Designing a nanobody against a GIY-YIG nuclease family protein

The target is a GIY-YIG nuclease family protein from Rhodobacterales, possibly a single domain of it. Its binding site spans a strand, a neighbouring helical surface and the loop at the end of the chain.

Target sequence: MAFYTYILTCHSNTATFIGVTGDLSKRVGRHKSGCGSEYTAKHNINKLVYFEAHDTLSQAFARERKLRRWRHALKDVLINDTNPSWSDLNPEASYA

Starting nanobody: EVQLVESGGGVVQPGGSLRLSCAASGFTFSDYASYWYRQAAGIERELIARISPKGKTIYVDSVKGRFTISRDNSENTMYLQMNSLRAEDTGLYYCAKLAPIGKSSGYQIIWGQGTLVTVSS

Predicted complex (target, then binder):
């Protein structure tokens, strides 16, 4: 079983949301339908641009806190290193 | 299997220098971005430097101008040159890499074991 720390962006790639979940496909689906949080729904933040797996929920939350403290430029570097086209990633592919 | 092994840590006086090494097996540094982190006692690991596949470097403000990340592709080794060391640089230094999870679009973080740097008079 894996726990995920993930990053969503809006269409313009200027606003980000960082979250943690044990079920990435379900959680991303909730954000895309406007049921993930008020913040992501209000700002149309629903494009999955990055995710990483952790063995424990505690590790995933620790990573979330660290990423939230990063300046936007460092988060952009992480995304550019792993997803240079800033494509909307398939959360179901995380189980392949 | 991907493995990272740090070396080069030690005890140094303030103002001194150290060069850390991170030897990789199971992947090639030029294929993926790689990172140096450090962990002071009682604090979470913090990113300090990154080098991209194309050699572009990023540093956090606390080490800019003092630390230099580099790599030697022929030896598949990444380095951190640390100059003008200060007491607050004391900590356990880790190299890290994001590795894809099989065919997945997702990643996992691969850590080395860490190498201890102590800056004291």
């Amino acid at each position: 079983m894996a726990f995920y720390t993930y990053i969503l962006t809006c269409h313009s790639n200027t606003a980000t949301f960082i979250g943690v979940t044990g079920d990435l496909s379900k959680r991303v689906g909730r954000h895309k339908s406007g049921c993930g949080s008020e913040y992501t729904a209000k700002h149309n933040i629903n494009k999955l641009v990055y995710f990483e797996a952790h063995d424990t929920l505690s590790q995933a939350f620790a990573r979330e806190r660290k990423l939230r403290r990063w300046r936007h430029a460092l988060k952009d570097v992480l995304i550019n290193d792993t997803n240079p086209s800033w494509s909307d990633l398939n959360p179901e592919a995380s189980y392949a | 299997e991907v493995q990272l092994v740090e070396s080069g840590g030690g005890v140094v006086q303030p103002g001194g220098s150290l060069r850390l090494s991170c030897a990789a097996s199971g992947f090639t540094f030029s294929d993926y971005a790689s990172y140096w982190y450090r962990q002071a006692a009682g604090i979470e690991r913090e990113l300090i430097a990154r080098i991209s596949p194309k050699g572009k470097t990023i540093y956090v403000d606390s080490v800019k101008g003092r630390f230099t990340i580099s790599r030697d592709n022929s030896e598949n080794t990444m380095y951190l040159q640390m100059n003008s060391l200060r007491a607050e640089d004391t900590g356990l230094y880790y190299c890290a890499k994001l590795a894809p999870i099989g065919k997945s679009s997702g990643y996992q973080i691969i850590w080395g074991q860490g190498t201890l740097v102590t800056v004291s008079s």

All structures and changes in binding described here are computed, not measured. Residues are numbered sequentially along each chain, without an antibody numbering scheme.

At the start, Tyr107 in the binder's CDR3 loop pairs its backbone with target strand residues Phe51 and Ala53. The binder's Ala33, Tyr35 and Arg50 gather around target Asp81, while its framework reaches further along the helical surface. Each step makes replacements in the working design, the best variant so far.

Is S52D + I109T likely to harm binding? Yes, the predicted harm is large. In the working design, binder Ser52 only grazes target Asp81, and binder Ile109 rests against target Arg63. The variant cannot be placed reliably on the target. An aspartate might repel Asp81, and threonine offers less nonpolar surface than isoleucine, so either could be responsible.

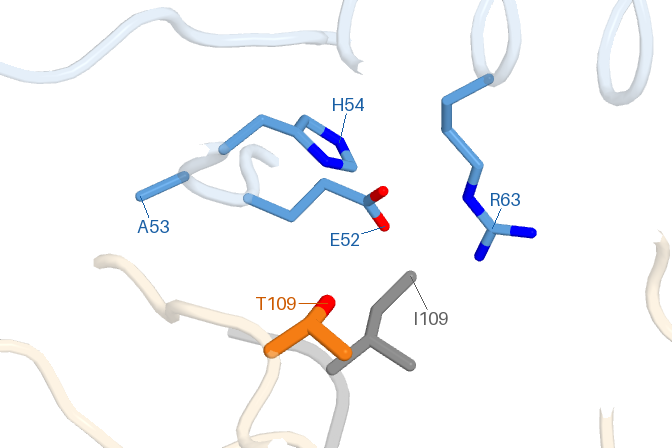
I109T near target Glu52, His54 and Arg63, with the old side chain gray, the new one orange and target residues blue. In every panel, a dashed line is a polar contact in that particular model; the discussion ignores those that don't recur across predictions.

Will the target be bound less tightly after S104G? Yes, far less tightly, by prediction. Ser104 in CDR3 lies against target Ser94, and with glycine no convincing complex emerges. Removing the side chain may cost that contact and leave the loop too flexible.

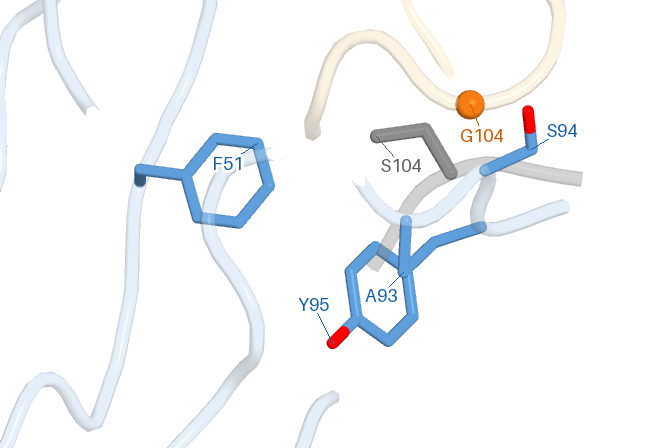
S104G beside target Ala93, Ser94 and Tyr95.

Is the nanobody a worse binder after S34M + S105R? No, it is predicted to bind better, and both replacements enter the working design. Binder Arg105 keeps serine's contacts with target Phe51 and Leu89 and adds Tyr95, plausibly because its long side chain can lie along an aromatic ring. Binder Ile101 now meets target Ala53, and binder Lys103 pairs backbones with Tyr95, although Ser104 loses its contact. Position 34 in CDR1 has no lasting target contact before or after, but may still contribute.

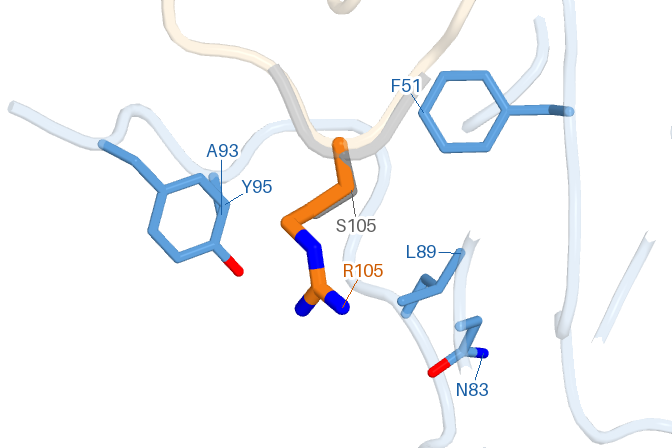
S105R among target Phe51, Leu89 and Tyr95.

Is binding gained or reduced with A33L + I101L? Predicted binding is sharply reduced. Binder Ala33 sits against target Asp81 and binder Ile101 against target Ala53, but the variant has no dependable placement. Leucine may be too bulky beside the aspartate, though this step cannot separate the two replacements.

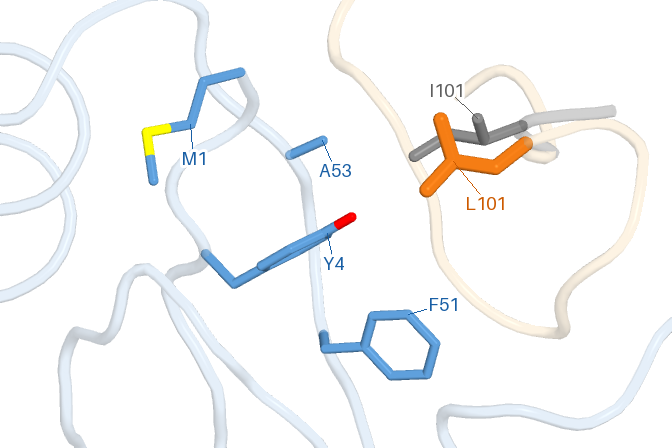
I101L near target Tyr4, Phe51 and Ala53.

What is the binding outcome of Y35Q + R105Y? Binding is computed to be badly impaired. The pair removes the binder tyrosine that hydrogen-bonds to target Asp81 and the arginine lying against target Phe51, Leu89 and Tyr95. The new contacts are uncertain. Glutamine may fall short of Asp81, or a rigid ring may fit poorly at 105.

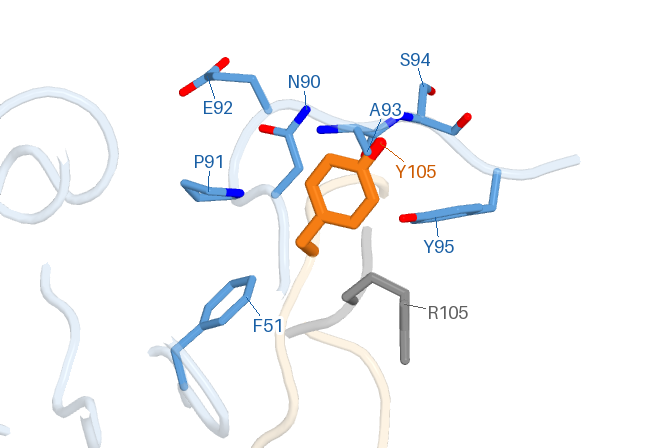
R105Y, laid onto the working design's pose, near target Phe51, Ala93 and Tyr95.

Would swapping the working design for the K103S + R105S variant improve it? No, the prediction is a sideways move, so the working design stays. Binder Ser103 hydrogen-bonds through the backbone to target Ser94, in place of lysine's contacts with Ser94 and Tyr95. Binder Ser105 keeps target Phe51 and Leu89 but loses Tyr95. Nearby, binder Ser104 regains its contact and Ile101 loses its own. Arginine at 105 thus seems dispensable in this setting.

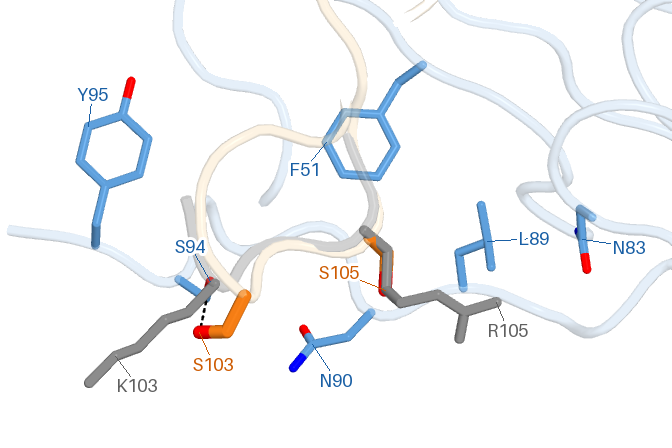
K103S + R105S with target Phe51, Leu89, Ser94 and Tyr95.

Is K103S + G106P likely to be harmful? Yes, a severe loss of binding is predicted, with no clear bound arrangement. Ser103 is tolerated in the previous step, so suspicion falls on proline. Binder Gly106 only brushes target Phe51, but it adjoins Tyr107, whose backbone pairing a proline could distort.

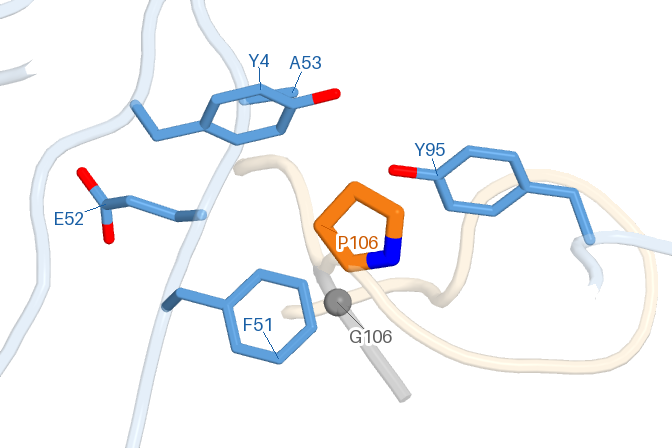
G106P beside target Phe51, Glu52 and Ala53.

Will the target be held less tightly after I58W + R105W? Yes, the modelled hold is much weaker. Ile58 in CDR2 touches target Val77, while binder Arg105 occupies the patch around target Phe51. The variant finds no reliable fit, perhaps because one or both tryptophans are too large.

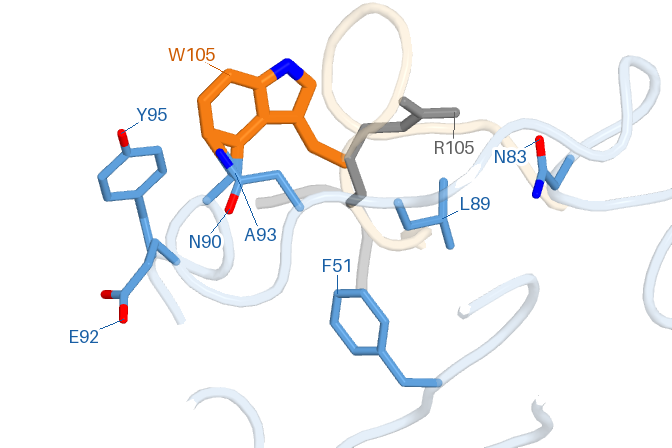
R105W near target Phe51, Leu89 and Tyr95.

Does I101L + G102Y make a worse binder than the working design? No, it is predicted to bind far better, and both replacements are carried forward. Binder Leu101 touches target Ala53 as isoleucine does, and position 102 makes no persistent contact as glycine or tyrosine. The contacts do not explain the gain, though a steadier CDR3 is possible. The result also makes A33L the likelier cause of the loss with A33L + I101L.

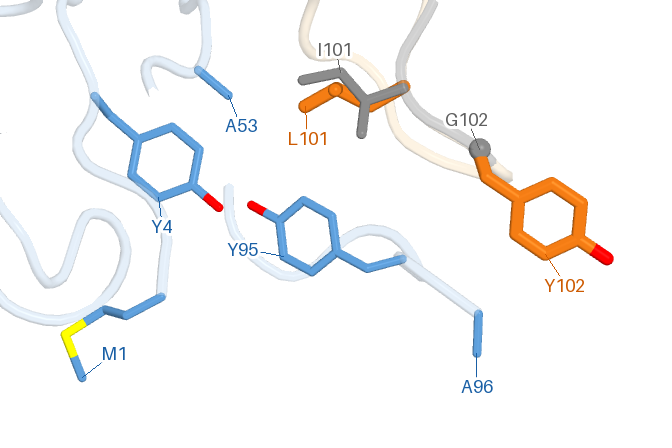
I101L + G102Y with target Tyr4, Ala53 and Tyr95.

Is binding gained or reduced with S104Y? It is greatly reduced in the prediction. Binder Ser104 now shares a backbone hydrogen bond with target Ser94, whereas the tyrosine variant cannot be positioned with confidence. Since glycine also fares poorly, this position may need a residue that is small without being too flexible.

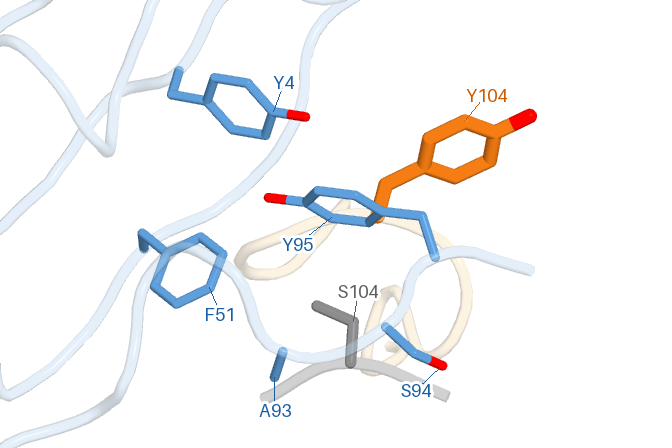
S104Y, laid onto the working design's pose, beside target Ser94 and Tyr95.

How does binding respond to K103M? It is predicted to stay about the same, and lysine is kept. Binder Lys103 pairs backbones with target Ser94 and rests on Ser94 and Ala96, while methionine scarcely reaches Ser94. Those contacts apparently count for little.

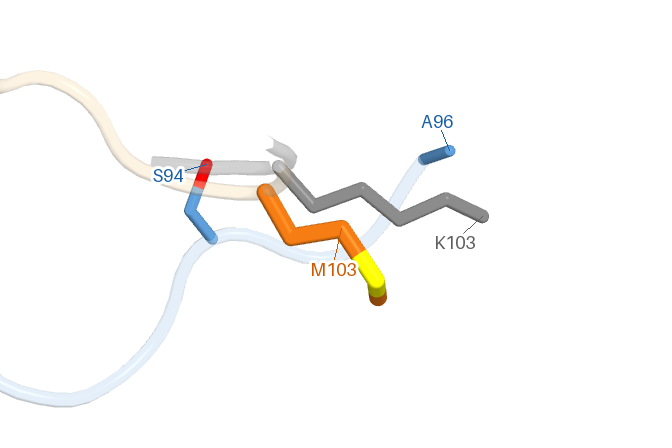
K103M near target Ser94 and Ala96.

Would adopting G106M improve the working design? No, it is a major predicted setback. Glycine's faint contact with target Phe51 gives way to an uncertain complex. With both proline and methionine disfavoured, binder position 106 may lack room for a side chain or need a backbone shape that suits glycine.

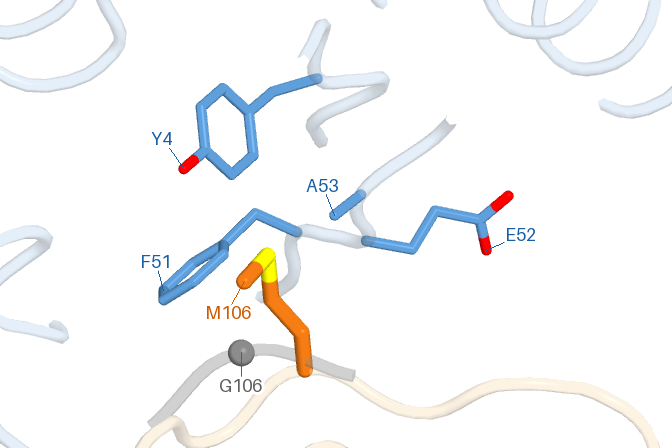
G106M beside target Tyr4, Phe51 and Ala53.

Is A33L + S104Y likely to hurt binding? Yes, the expected damage is heavy. Binder Ala33 meets target Asp81 and binder Ser104 bonds to target Ser94, but no trustworthy contacts emerge for their replacements. S104Y alone does comparable harm, so this says little about Leu33.

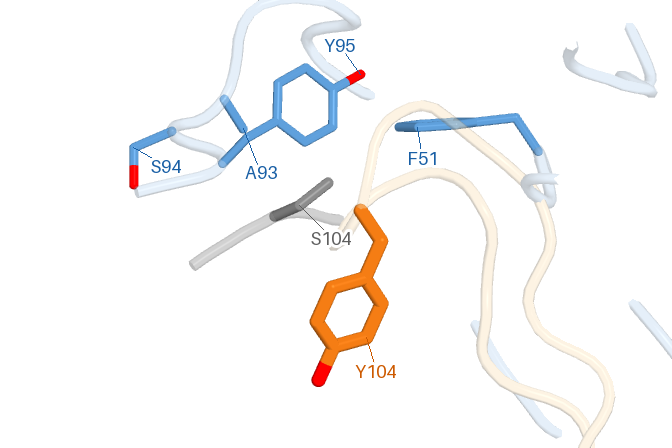
S104Y, with the variant laid onto the working design's pose, near target Phe51, Ser94 and Tyr95.

Will the target be bound less tightly after R50Y? No, it is predicted to be bound more tightly, and the replacement joins the working design. In CDR2, Arg50 touches target Val77 and forms a salt bridge with Asp81. Tyrosine keeps Val77, hydrogen-bonds to Asp81 and adds target Leu74. Binder Ile58 gains target Ala73 and Leu74, while binder Ala33 and Tyr35 let go of Asp81 and binder Leu98 leaves target Thr82. A ring tipped with a hydroxyl seems to suit this nonpolar helix face with an acid at its edge.

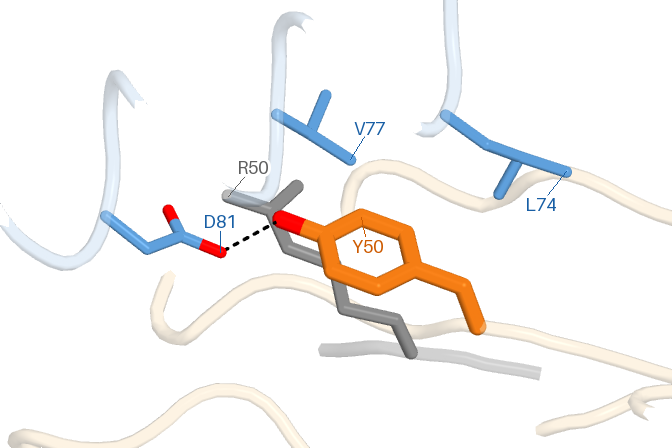
R50Y against target Leu74, Val77 and Asp81.

Is the nanobody a worse binder after L98F? Yes, it is modelled as far worse. Leu98 in CDR3 nestles against target Leu78, and with phenylalanine the complex is poorly defined. Both side chains are hydrophobic, so size or shape is the probable obstacle.

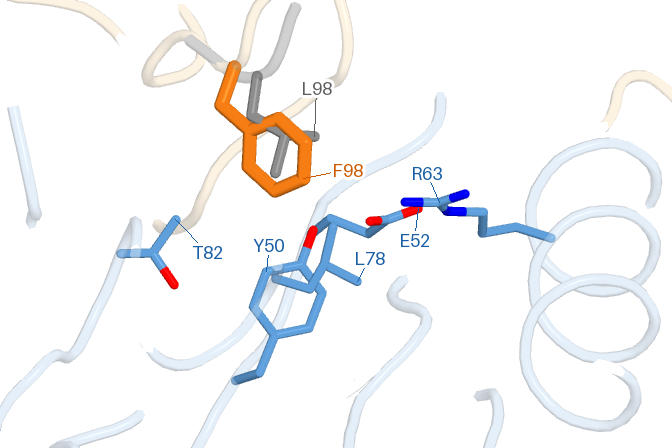
L98F among target Tyr50, Leu78 and Thr82.

Is binding gained or reduced with R105G + I109T? Computed binding is strongly reduced, with no dependable fit. Binder Arg105 lies against target Phe51, Leu89 and Tyr95 and hydrogen-bonds to the last, while binder Ile109 leans on target Arg63. Either loss could matter. I109T appears in two unfavourable pairs, but neither isolates it.

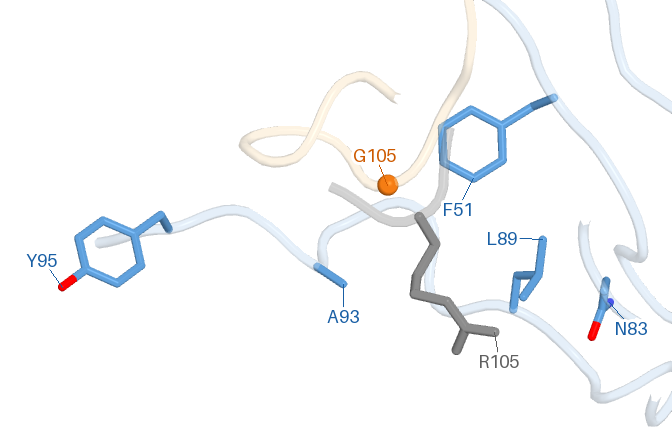
R105G near target Phe51, Leu89 and Tyr95.

The best design overall carries S34M + R50Y + I101L + G102Y + S105R. It is predicted to bind far better than the start, with a confidently modelled interface.

Final nanobody: EVQLVESGGGVVQPGGSLRLSCAASGFTFSDYAMYWYRQAAGIERELIAYISPKGKTIYVDSVKGRFTISRDNSENTMYLQMNSLRAEDTGLYYCAKLAPLYKSRGYQIIWGQGTLVTVSS

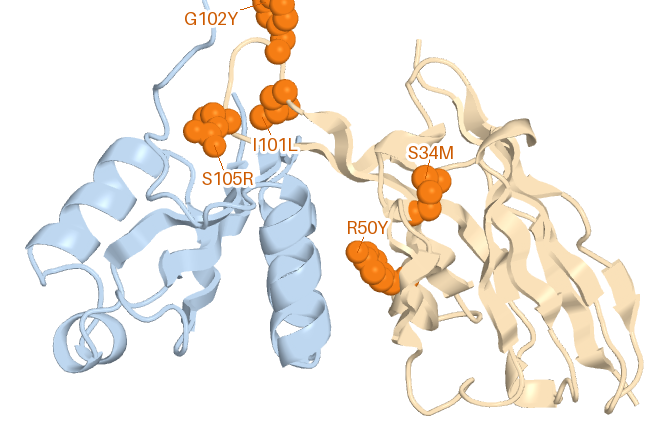
The final complex, with the target pale blue, the binder pale orange and side chains that differ from the start as orange spheres.

The predictions favour a binder that engages both the strand and the helices. Along the strand, binder Tyr107 pairs backbones with target Phe51 and Ala53 and rests on target Tyr50 and Thr82. Binder Leu101, favoured together with Tyr102, covers Ala53. Binder Arg105 spans target Phe51, Leu89 and Tyr95, although serine can serve there, and position 103 is forgiving.

On the helical side, the predictions favour tyrosine over arginine at binder position 50, facing target Leu74, Val77 and Asp81, with the binder's aliphatic Leu47, Ile58 and Leu98 extending the nonpolar contact. Binder Glu44 and Glu46 form salt bridges with target Arg65 and Arg69, and binder Tyr37 and Ile109 meet target Arg63, though none of these four is tested alone.

The clearest things to avoid in the binder are replacing Gly106, putting glycine or tyrosine at 104, and enlarging Leu98 to phenylalanine. Aromatics at 105, leucine at 33 and threonine at 109 also look unfavourable, on the weaker evidence of paired replacements.